Shaping a nanobody against a Streptomyces methyltransferase domain

The starting design is a 115-residue nanobody set against a methyltransferase type 11 domain-containing protein from an unclassified Streptomyces. Every structure and every effect on binding described here comes from computation, not measurement.

Target sequence: MTDQFDQLAADWDTTRATGRDDPLCDAIARGGPLPAGPCLELGSGTGLFTPLLAAAFPTVISLDLSERMLRQAAGRSPRRVRADASRLPFPDASVAAVAAIDMLLFPTETARVLAPEGVLLWINQLGEDGPLYLPADDVAAALPGSWQATEAAAGWGSWAILRRT

Starting nanobody sequence: QVQLVESGGGLVQAGGSLRLSCAASGFTYRIFEAAWYRQAPGKEREWVAAITMKSARTKYADSVKGRFTISRDNAKNTVYLQMNSLKPEDTAVYYCYVLSLDDYWGQGTQVTVSA

Structure prediction before any mutation:
Amino acid sequence: MTDQFDQLAADWDTTRATGRDDPLCDAIARGGPLPAGPCLELGSGTGLFTPLLAAAFPTVISLDLSERMLRQAAGRSPRRVRADASRLPFPDASVAAVAAIDMLLFPTETARVLAPEGVLLWINQLGEDGPLYLPADDVAAALPGSWQATEAAAGWGSWAILRRT
Amino acid sequence: QVQLVESGGGLVQAGGSLRLSCAASGFTYRIFEAAWYRQAPGKEREWVAAITMKSARTKYADSVKGRFTISRDNAKNTVYLQMNSLKPEDTAVYYCYVLSLDDYWGQGTQVTVSA
């Protein structure tokens, strides 16, 4: 019991102290205008980044396959859905943003749920040293339709914001 | 099962050295990042040093720069903290942290630096 509370506190501290949130913060600050509307956070885990997304978007909906992880995210992410990101439970063109932080790319479902002016936030906290890294050009090429990326490095990581062209 | 086993803590006089080890076992996926944190009595846990396992990029808290060195041995899934020029202010429980598919923490090892 005490270990779980200590672990949640330590996870929050590790994110802030080591600058693992630097890429997401930089993307929000310098990535250009973000559309108003709901943001879908894929693979949210314990919700470490949900509060940062909530500062940029009016609504954040967190998705994860693991009910245990979503349950642990309750203090950070009030809107949580257990779902498989390969089959998102949202209508076409219904969200303003999809945030994928160290997450697999689901090109068809991501493009489907994004509104016409919607954006994909593609974040790799440790860049090429981290899990599931793809260069921004590869992400753009994989998404159905025509997409353009704005990208930068921040901290040890990288971010890209992908927008339809 | 996933285990992180810290060792190398103990009592040392100021100006001395200690080498902490964190042996990781039971991971089914690779480790991407490791770090050391510490917590002194009555204080908040603070970050000390971090390393990326692939490229071995390192960073340090200002209070330990030039005195502590973090390193890793990917063949042994082991992370090290070489602590030189130790000060009484370094007295704390030191915790190993690793990032794999999830976050993992060790149980901690006590370091006590006497004046």

Residues are numbered sequentially along each chain, without an antibody numbering scheme. The binder's CDR2 gathers around the target's Asp129 and Trp156. In CDR1, Phe32 lies against the target's Gly130 and Pro131, while Glu33 forms a salt bridge with the target's Arg20. Framework residues Tyr37 and Trp47 cover the target's Thr14, Ala17 and Thr18. In CDR3, Tyr97 hydrogen-bonds to the target's Arg20, and Asp103 sits near a like charge, the target's Asp11.

Each mutant carries one substitution in the binder and is compared with the current lead, the best design up to that point.

L99Y changes a CDR3 leucine that only grazes the target's Arg20 and Leu126. In terms of binding, it is predicted to make the nanobody superior to the starting design, and it becomes the current lead. The tyrosine rests against the target's Arg20, Leu126 and Pro131 and hydrogen-bonds to its Asp102 and Gln125. The pose shifts, and the binder's Leu101 reaches Pro131 too. A side chain able to engage this partly polar patch probably helps, though the new pose may contribute.

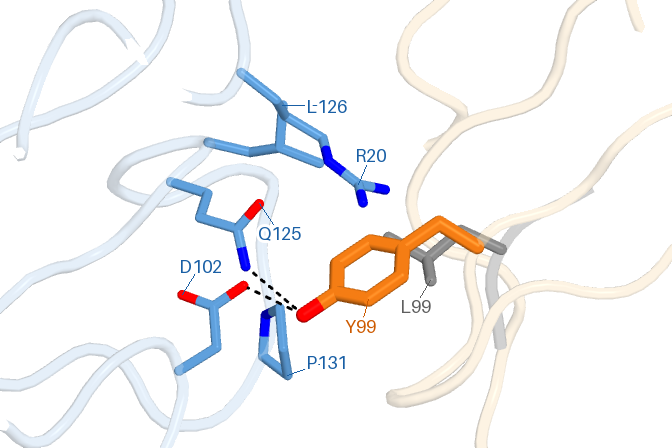
L99Y beside the target's Arg20, Asp102, Gln125, Leu126 and Pro131, with the old side chain gray, the new one orange and target residues blue. Each close-up shows one of several predicted models, with close polar atoms joined by dashes; the text goes by what most predictions agree on, which may be fewer bonds.

Y104L replaces a CDR3 tyrosine that has no lasting contact with the target. In the model, it renders the binder no more or less sticky, so Tyr104 stays. Leucine finds no steady partner either, suggesting that this position contributes little to the interface.

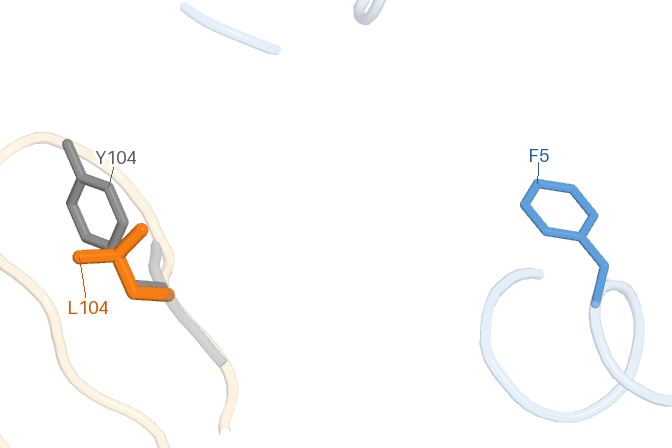
Y104L with the target's Phe5.

D103S removes a CDR3 aspartate that, in the current lead, forms a salt bridge with the target's Arg20. The mutant is computed to be neither a stronger nor a weaker binder and is set aside. Serine only brushes the target's Asp11 and Arg20. Meanwhile, the binder's Glu33 and Tyr37 gain hydrogen bonds to the target's Thr18 and Thr14, respectively, which may offset the lost bridge.

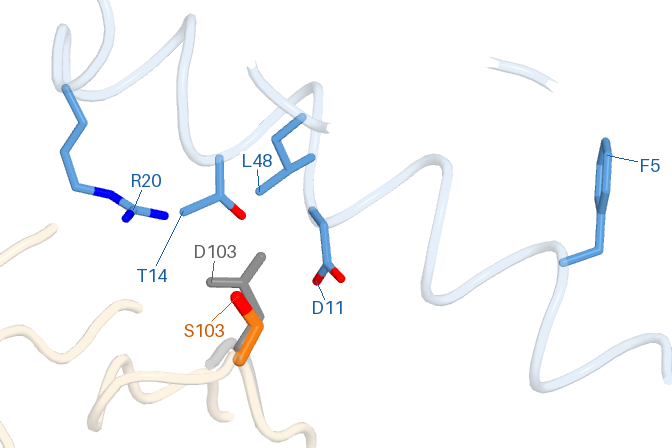
D103S among the target's Phe5, Asp11, Thr14, Arg20 and Leu48.

F32Y adds a hydroxyl to the CDR1 ring lying against the target's Gly130 and Pro131. Predicted binding is on par with the current lead, which keeps Phe32. Tyrosine covers the same residues, so the ring apparently does the work and the hydroxyl adds little.

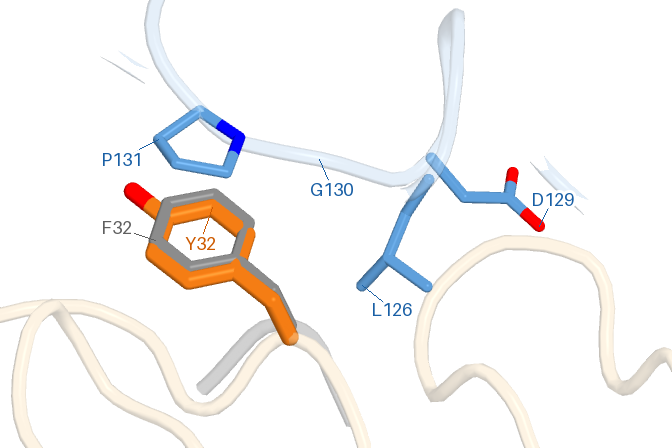
F32Y near the target's Leu126, Asp129, Gly130 and Pro131.

R57I replaces a CDR2 arginine that forms a salt bridge with the target's Asp129, hydrogen-bonds to the backbone of Leu126 and Trp156, and leans on Trp156. The modelled binder becomes less sticky, and the substitution is dropped. Isoleucine retains only the Trp156 contact. The pose shifts, trading binder contacts with the target's Thr18 and Arg20 for others with its Thr15 and Arg16. Arginine's charged, hydrogen-donating tip probably anchors CDR2 in a way that a hydrocarbon cannot.

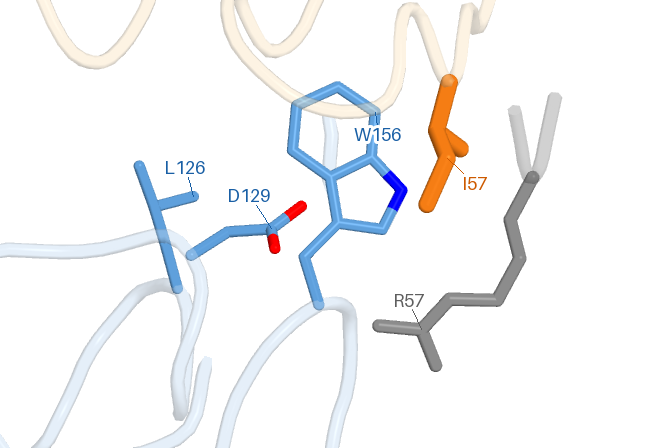
R57I with the target's Leu126, Asp129 and Trp156.

Y99D exchanges the tyrosine that touches the target's Arg20, Asp102, Gln125, Leu126 and Pro131 for a small acid. This mutant is predicted to bind about as strongly as the current lead, so Tyr99 remains. Aspartate gives up the ring's contacts but forms a salt bridge with the target's Arg20, which loses its bonds to the binder's Tyr97 and Asp103. The binder's Arg30 also gains backbone bonds at the target's Asp129 and Gly130. These exchanges seem to balance, so an aromatic ring is not the only workable choice here.

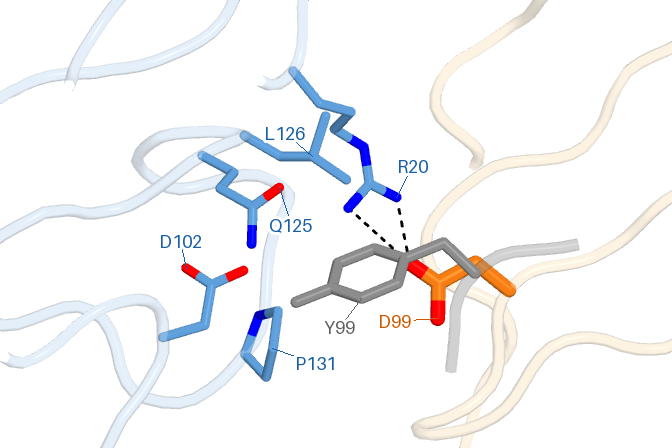
Y99D among the target's Arg20, Asp102, Gln125, Leu126 and Pro131.

E33T shortens the CDR1 glutamate that pairs with the target's Arg20 and lies against Leu126 and Trp156. In predicted binding, the mutant is far inferior to the current lead and is discarded. Threonine still touches Leu126 and Trp156 but makes no salt bridge. The binder's Trp47 and Lys59 lose contacts with the target's Thr18, and Tyr99 loses its bond to the target's Asp102. A short, branched side chain may fill this space poorly, with nothing to make up for the lost charge pair.

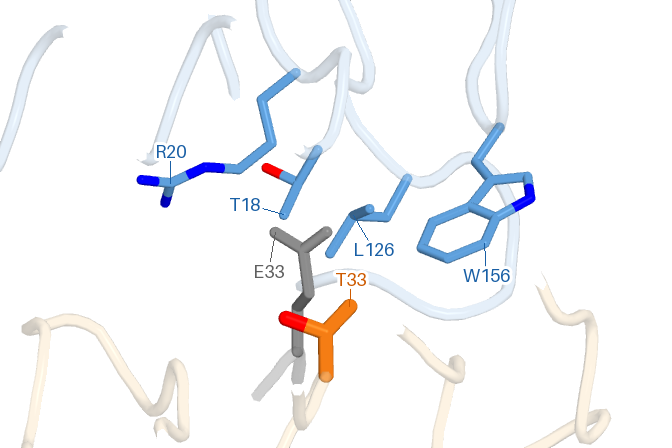
E33T with the target's Thr18, Arg20, Leu126 and Trp156.

L101F enlarges a CDR3 leucine resting on the target's Pro131. The substitution renders the binder stickier in the model and joins L99Y in the current lead. Phenylalanine spans both Pro131 and Leu132 of the target, while the binder's Arg30 and Lys54 gain hydrogen bonds to the target backbone from Glu128 to Gly130. The broader ring likely covers this nonpolar patch better and helps seat the binder along the loop.

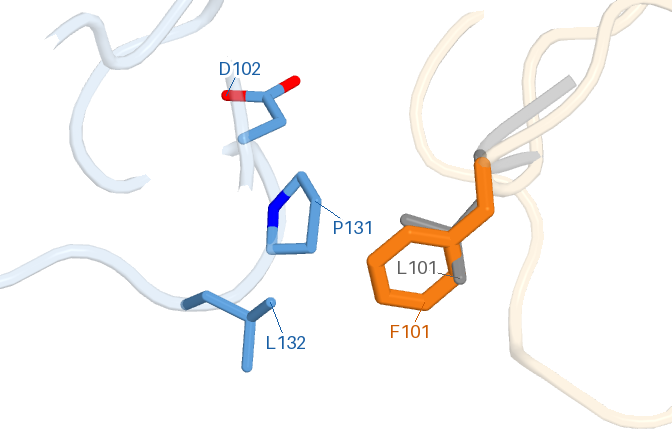
L101F beside the target's Asp102, Pro131 and Leu132.

D102R reverses the charge of the binder's Asp102, a CDR3 residue that just skims the target's Met69. The mutant is expected to be neither stronger nor weaker toward the target and is not kept. Arginine makes fuller contact with Met69, but the binder's Arg30 and Lys54 each lose a bond to the target backbone. With no salt bridge for either residue, charge seems to matter little here.

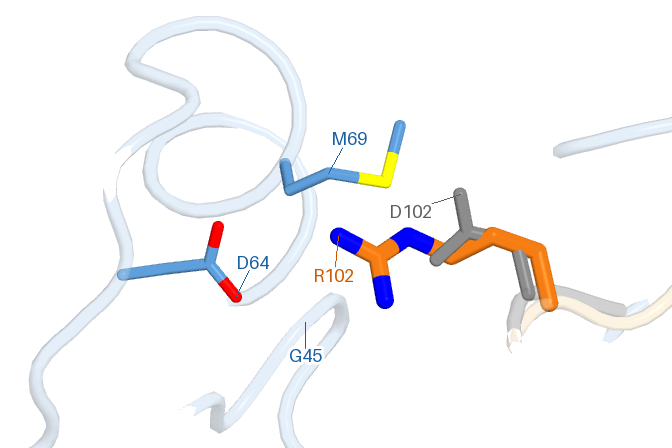
D102R near the target's Gly45, Asp64 and Met69.

F32L removes the aromatic ring that covers the target's Gly130 and Pro131. Computed binding is far inferior to that of the current lead, so Phe32 is retained. Leucine touches only Pro131, and the binder's Arg30, Glu33 and Phe101 lose contacts with the target's Gly130, Leu126 and Leu132, respectively. Since tyrosine is tolerated, the likely requirement is a flat ring, which can lie close against a glycine backbone and support neighboring contacts.

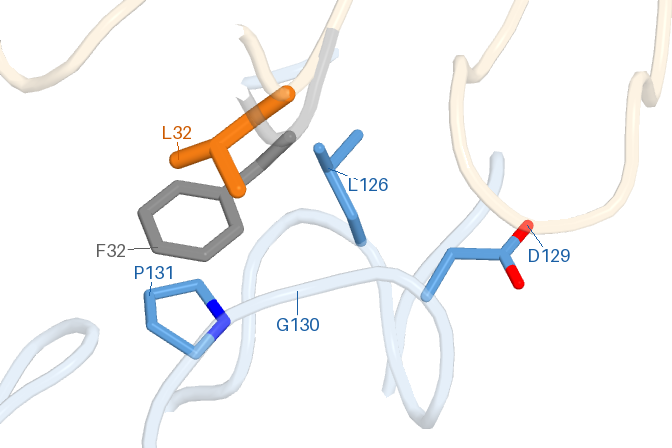
F32L near the target's Leu126, Asp129, Gly130 and Pro131.

S55R alters a CDR2 serine that hydrogen-bonds to the target's Asp129 through both side chain and backbone. It leaves the modelled binder about as sticky as before and is not adopted. Arginine keeps the backbone bond, lies along Asp129 and forms a salt bridge with it. That aspartate already pairs with the binder's Arg57, so another positive charge may offer no more than the serine hydroxyl does.

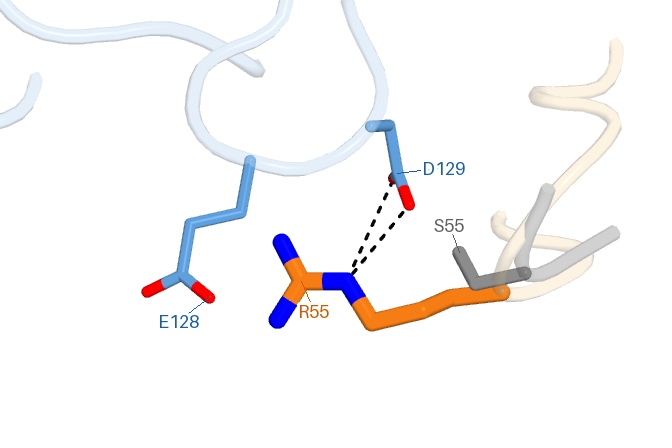
S55R with the target's Glu128 and Asp129.

K59H replaces a CDR2 lysine that lies against the target's Thr18 and Trp156 and hydrogen-bonds to the Thr18 backbone. The mutant is predicted to be the weaker binder, and Lys59 stays. Histidine touches and hydrogen-bonds to Trp156 but no longer reaches Thr18. The binder's Thr52 loses contact with Trp156, and its Arg30 and Lys54 each lose a bond to the target backbone. A shorter, stiffer side chain may fit less well beside the tryptophan and unsettle CDR2.

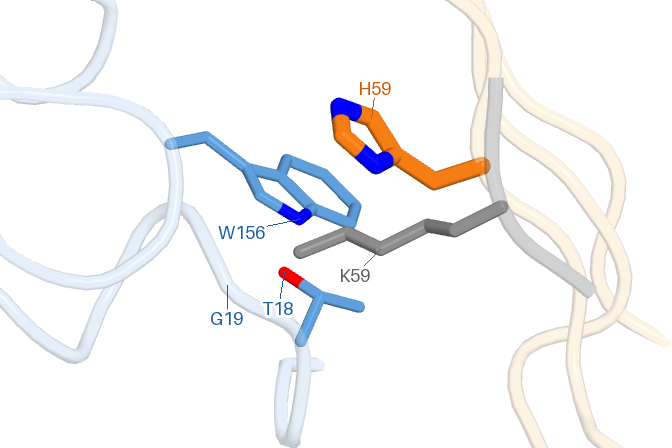
K59H beside the target's Thr18, Gly19 and Trp156.

T58W puts a bulky ring in place of a CDR2 threonine that hardly meets the target's Trp156. Modelled binding is on par with the current lead, which is unchanged. The new tryptophan is just as marginal a contact, probably because this position directs its side chain away from the target.

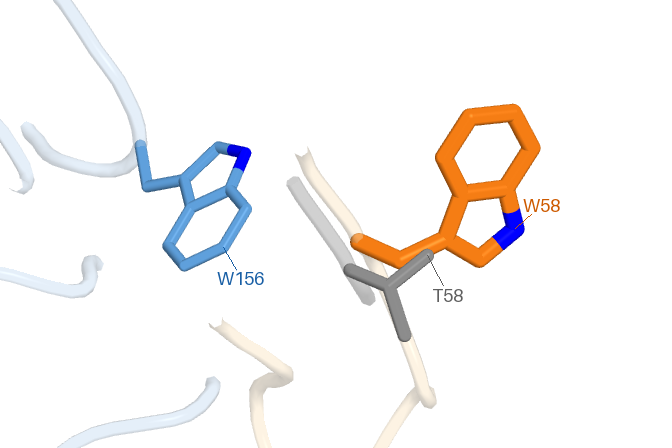
T58W with the target's Trp156.

I51V trims a CDR2 isoleucine that also has only glancing contact with the target's Trp156. By prediction, it makes the binder no more or less sticky, and Ile51 is kept. Valine is equally peripheral, so the missing carbon apparently plays little part at the interface.

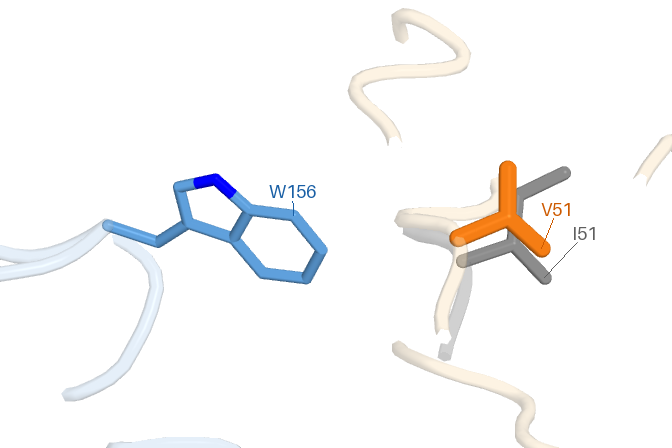
I51V with the target's Trp156.

E33L puts a nonpolar residue in place of the glutamate that bridges to the target's Arg20 and touches Leu126 and Trp156. This mutant is computed to be the stronger binder and becomes the current lead, carrying L99Y and L101F with it. Leucine keeps the Leu126 and Trp156 contacts without the salt bridge. The binder's Tyr37 gains a bond to the target's Asp13 backbone and Tyr97 settles against Thr14, while Lys59 loses its bond to Thr18. The charge pair is therefore dispensable: leucine probably offers enough nonpolar bulk between these hydrophobic neighbors to outweigh its loss, whereas threonine does not.

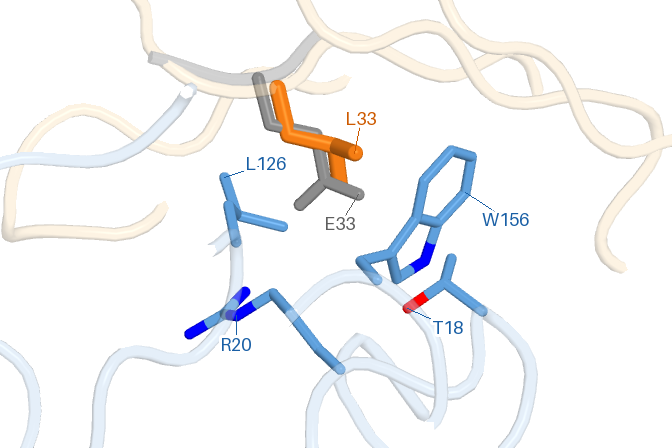
E33L with the target's Thr18, Arg20, Leu126 and Trp156.

Y97D replaces a CDR3 tyrosine that rests on the target's Thr14 and hydrogen-bonds to Arg20. Its expected binding is level with the current lead, so Tyr97 remains. Aspartate scarcely reaches Thr14, and the binder's Arg30 and Tyr37 lose bonds to the target backbone, although Leu33 gains contact with the target's Arg20. The contacts do not readily explain why these losses cost so little.

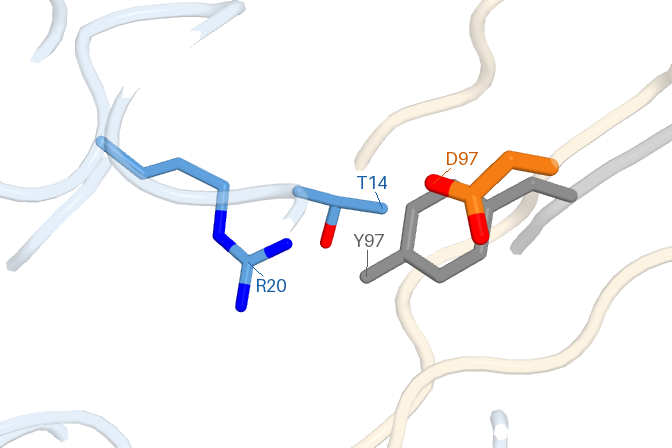
Y97D with the target's Thr14 and Arg20.

K59A cuts back the CDR2 lysine, whose remaining contact in the current lead is with the target's Trp156. It renders the binder far less sticky in the model and is not carried forward. Alanine still touches Trp156, so the contacts alone do not account for so large a drop. Taken with the histidine mutant, this suggests that lysine's length or positive charge matters even without the bond to the target's Thr18.

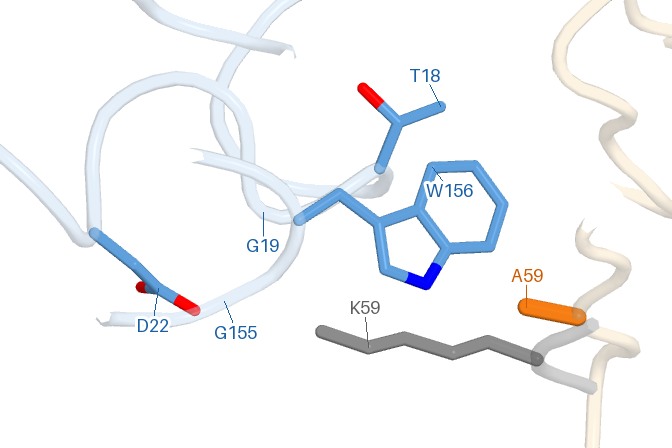
K59A among the target's Thr18, Gly19, Asp22, Gly155 and Trp156.

The best design overall is E33L+L99Y+L101F. It is predicted to bind far better than the starting design, and its interface is modelled with confidence.

Final nanobody sequence: QVQLVESGGGLVQAGGSLRLSCAASGFTYRIFLAAWYRQAPGKEREWVAAITMKSARTKYADSVKGRFTISRDNAKNTVYLQMNSLKPEDTAVYYCYVYSFDDYWGQGTQVTVSA

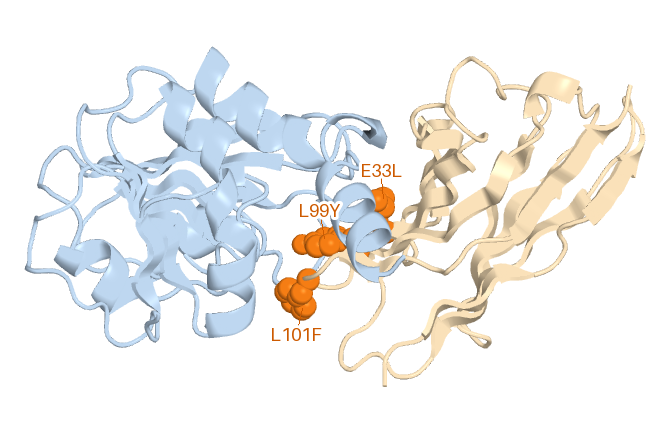
The whole final complex, with the target pale blue, the binder pale orange and the substituted side chains as orange spheres.

Against this target, the predictions favor a binder that covers the nonpolar surfaces of Leu126, Gly130, Pro131, Leu132 and Trp156 while holding Asp129 through polar contacts. On the binder, that means an aromatic ring at position 32, leucine at 33 and phenylalanine at 101. Position 99 does well with a side chain that has a polar partner, either tyrosine reaching the target's Asp102 and Gln125 or aspartate pairing with its Arg20. In CDR2, the long, positively charged Arg57 and Lys59 are best kept beside the target's Trp156, with Arg57 also securing Asp129.

The predictions argue against leucine at binder position 32, threonine at 33, isoleucine at 57, and histidine or alanine at 59. The substitutions tried at 51, 55, 58, 97, 102, 103 and 104 make little computed difference. An extra salt bridge is not in itself a predicted gain on this surface, where well-fitted nonpolar and aromatic side chains appear to count for more.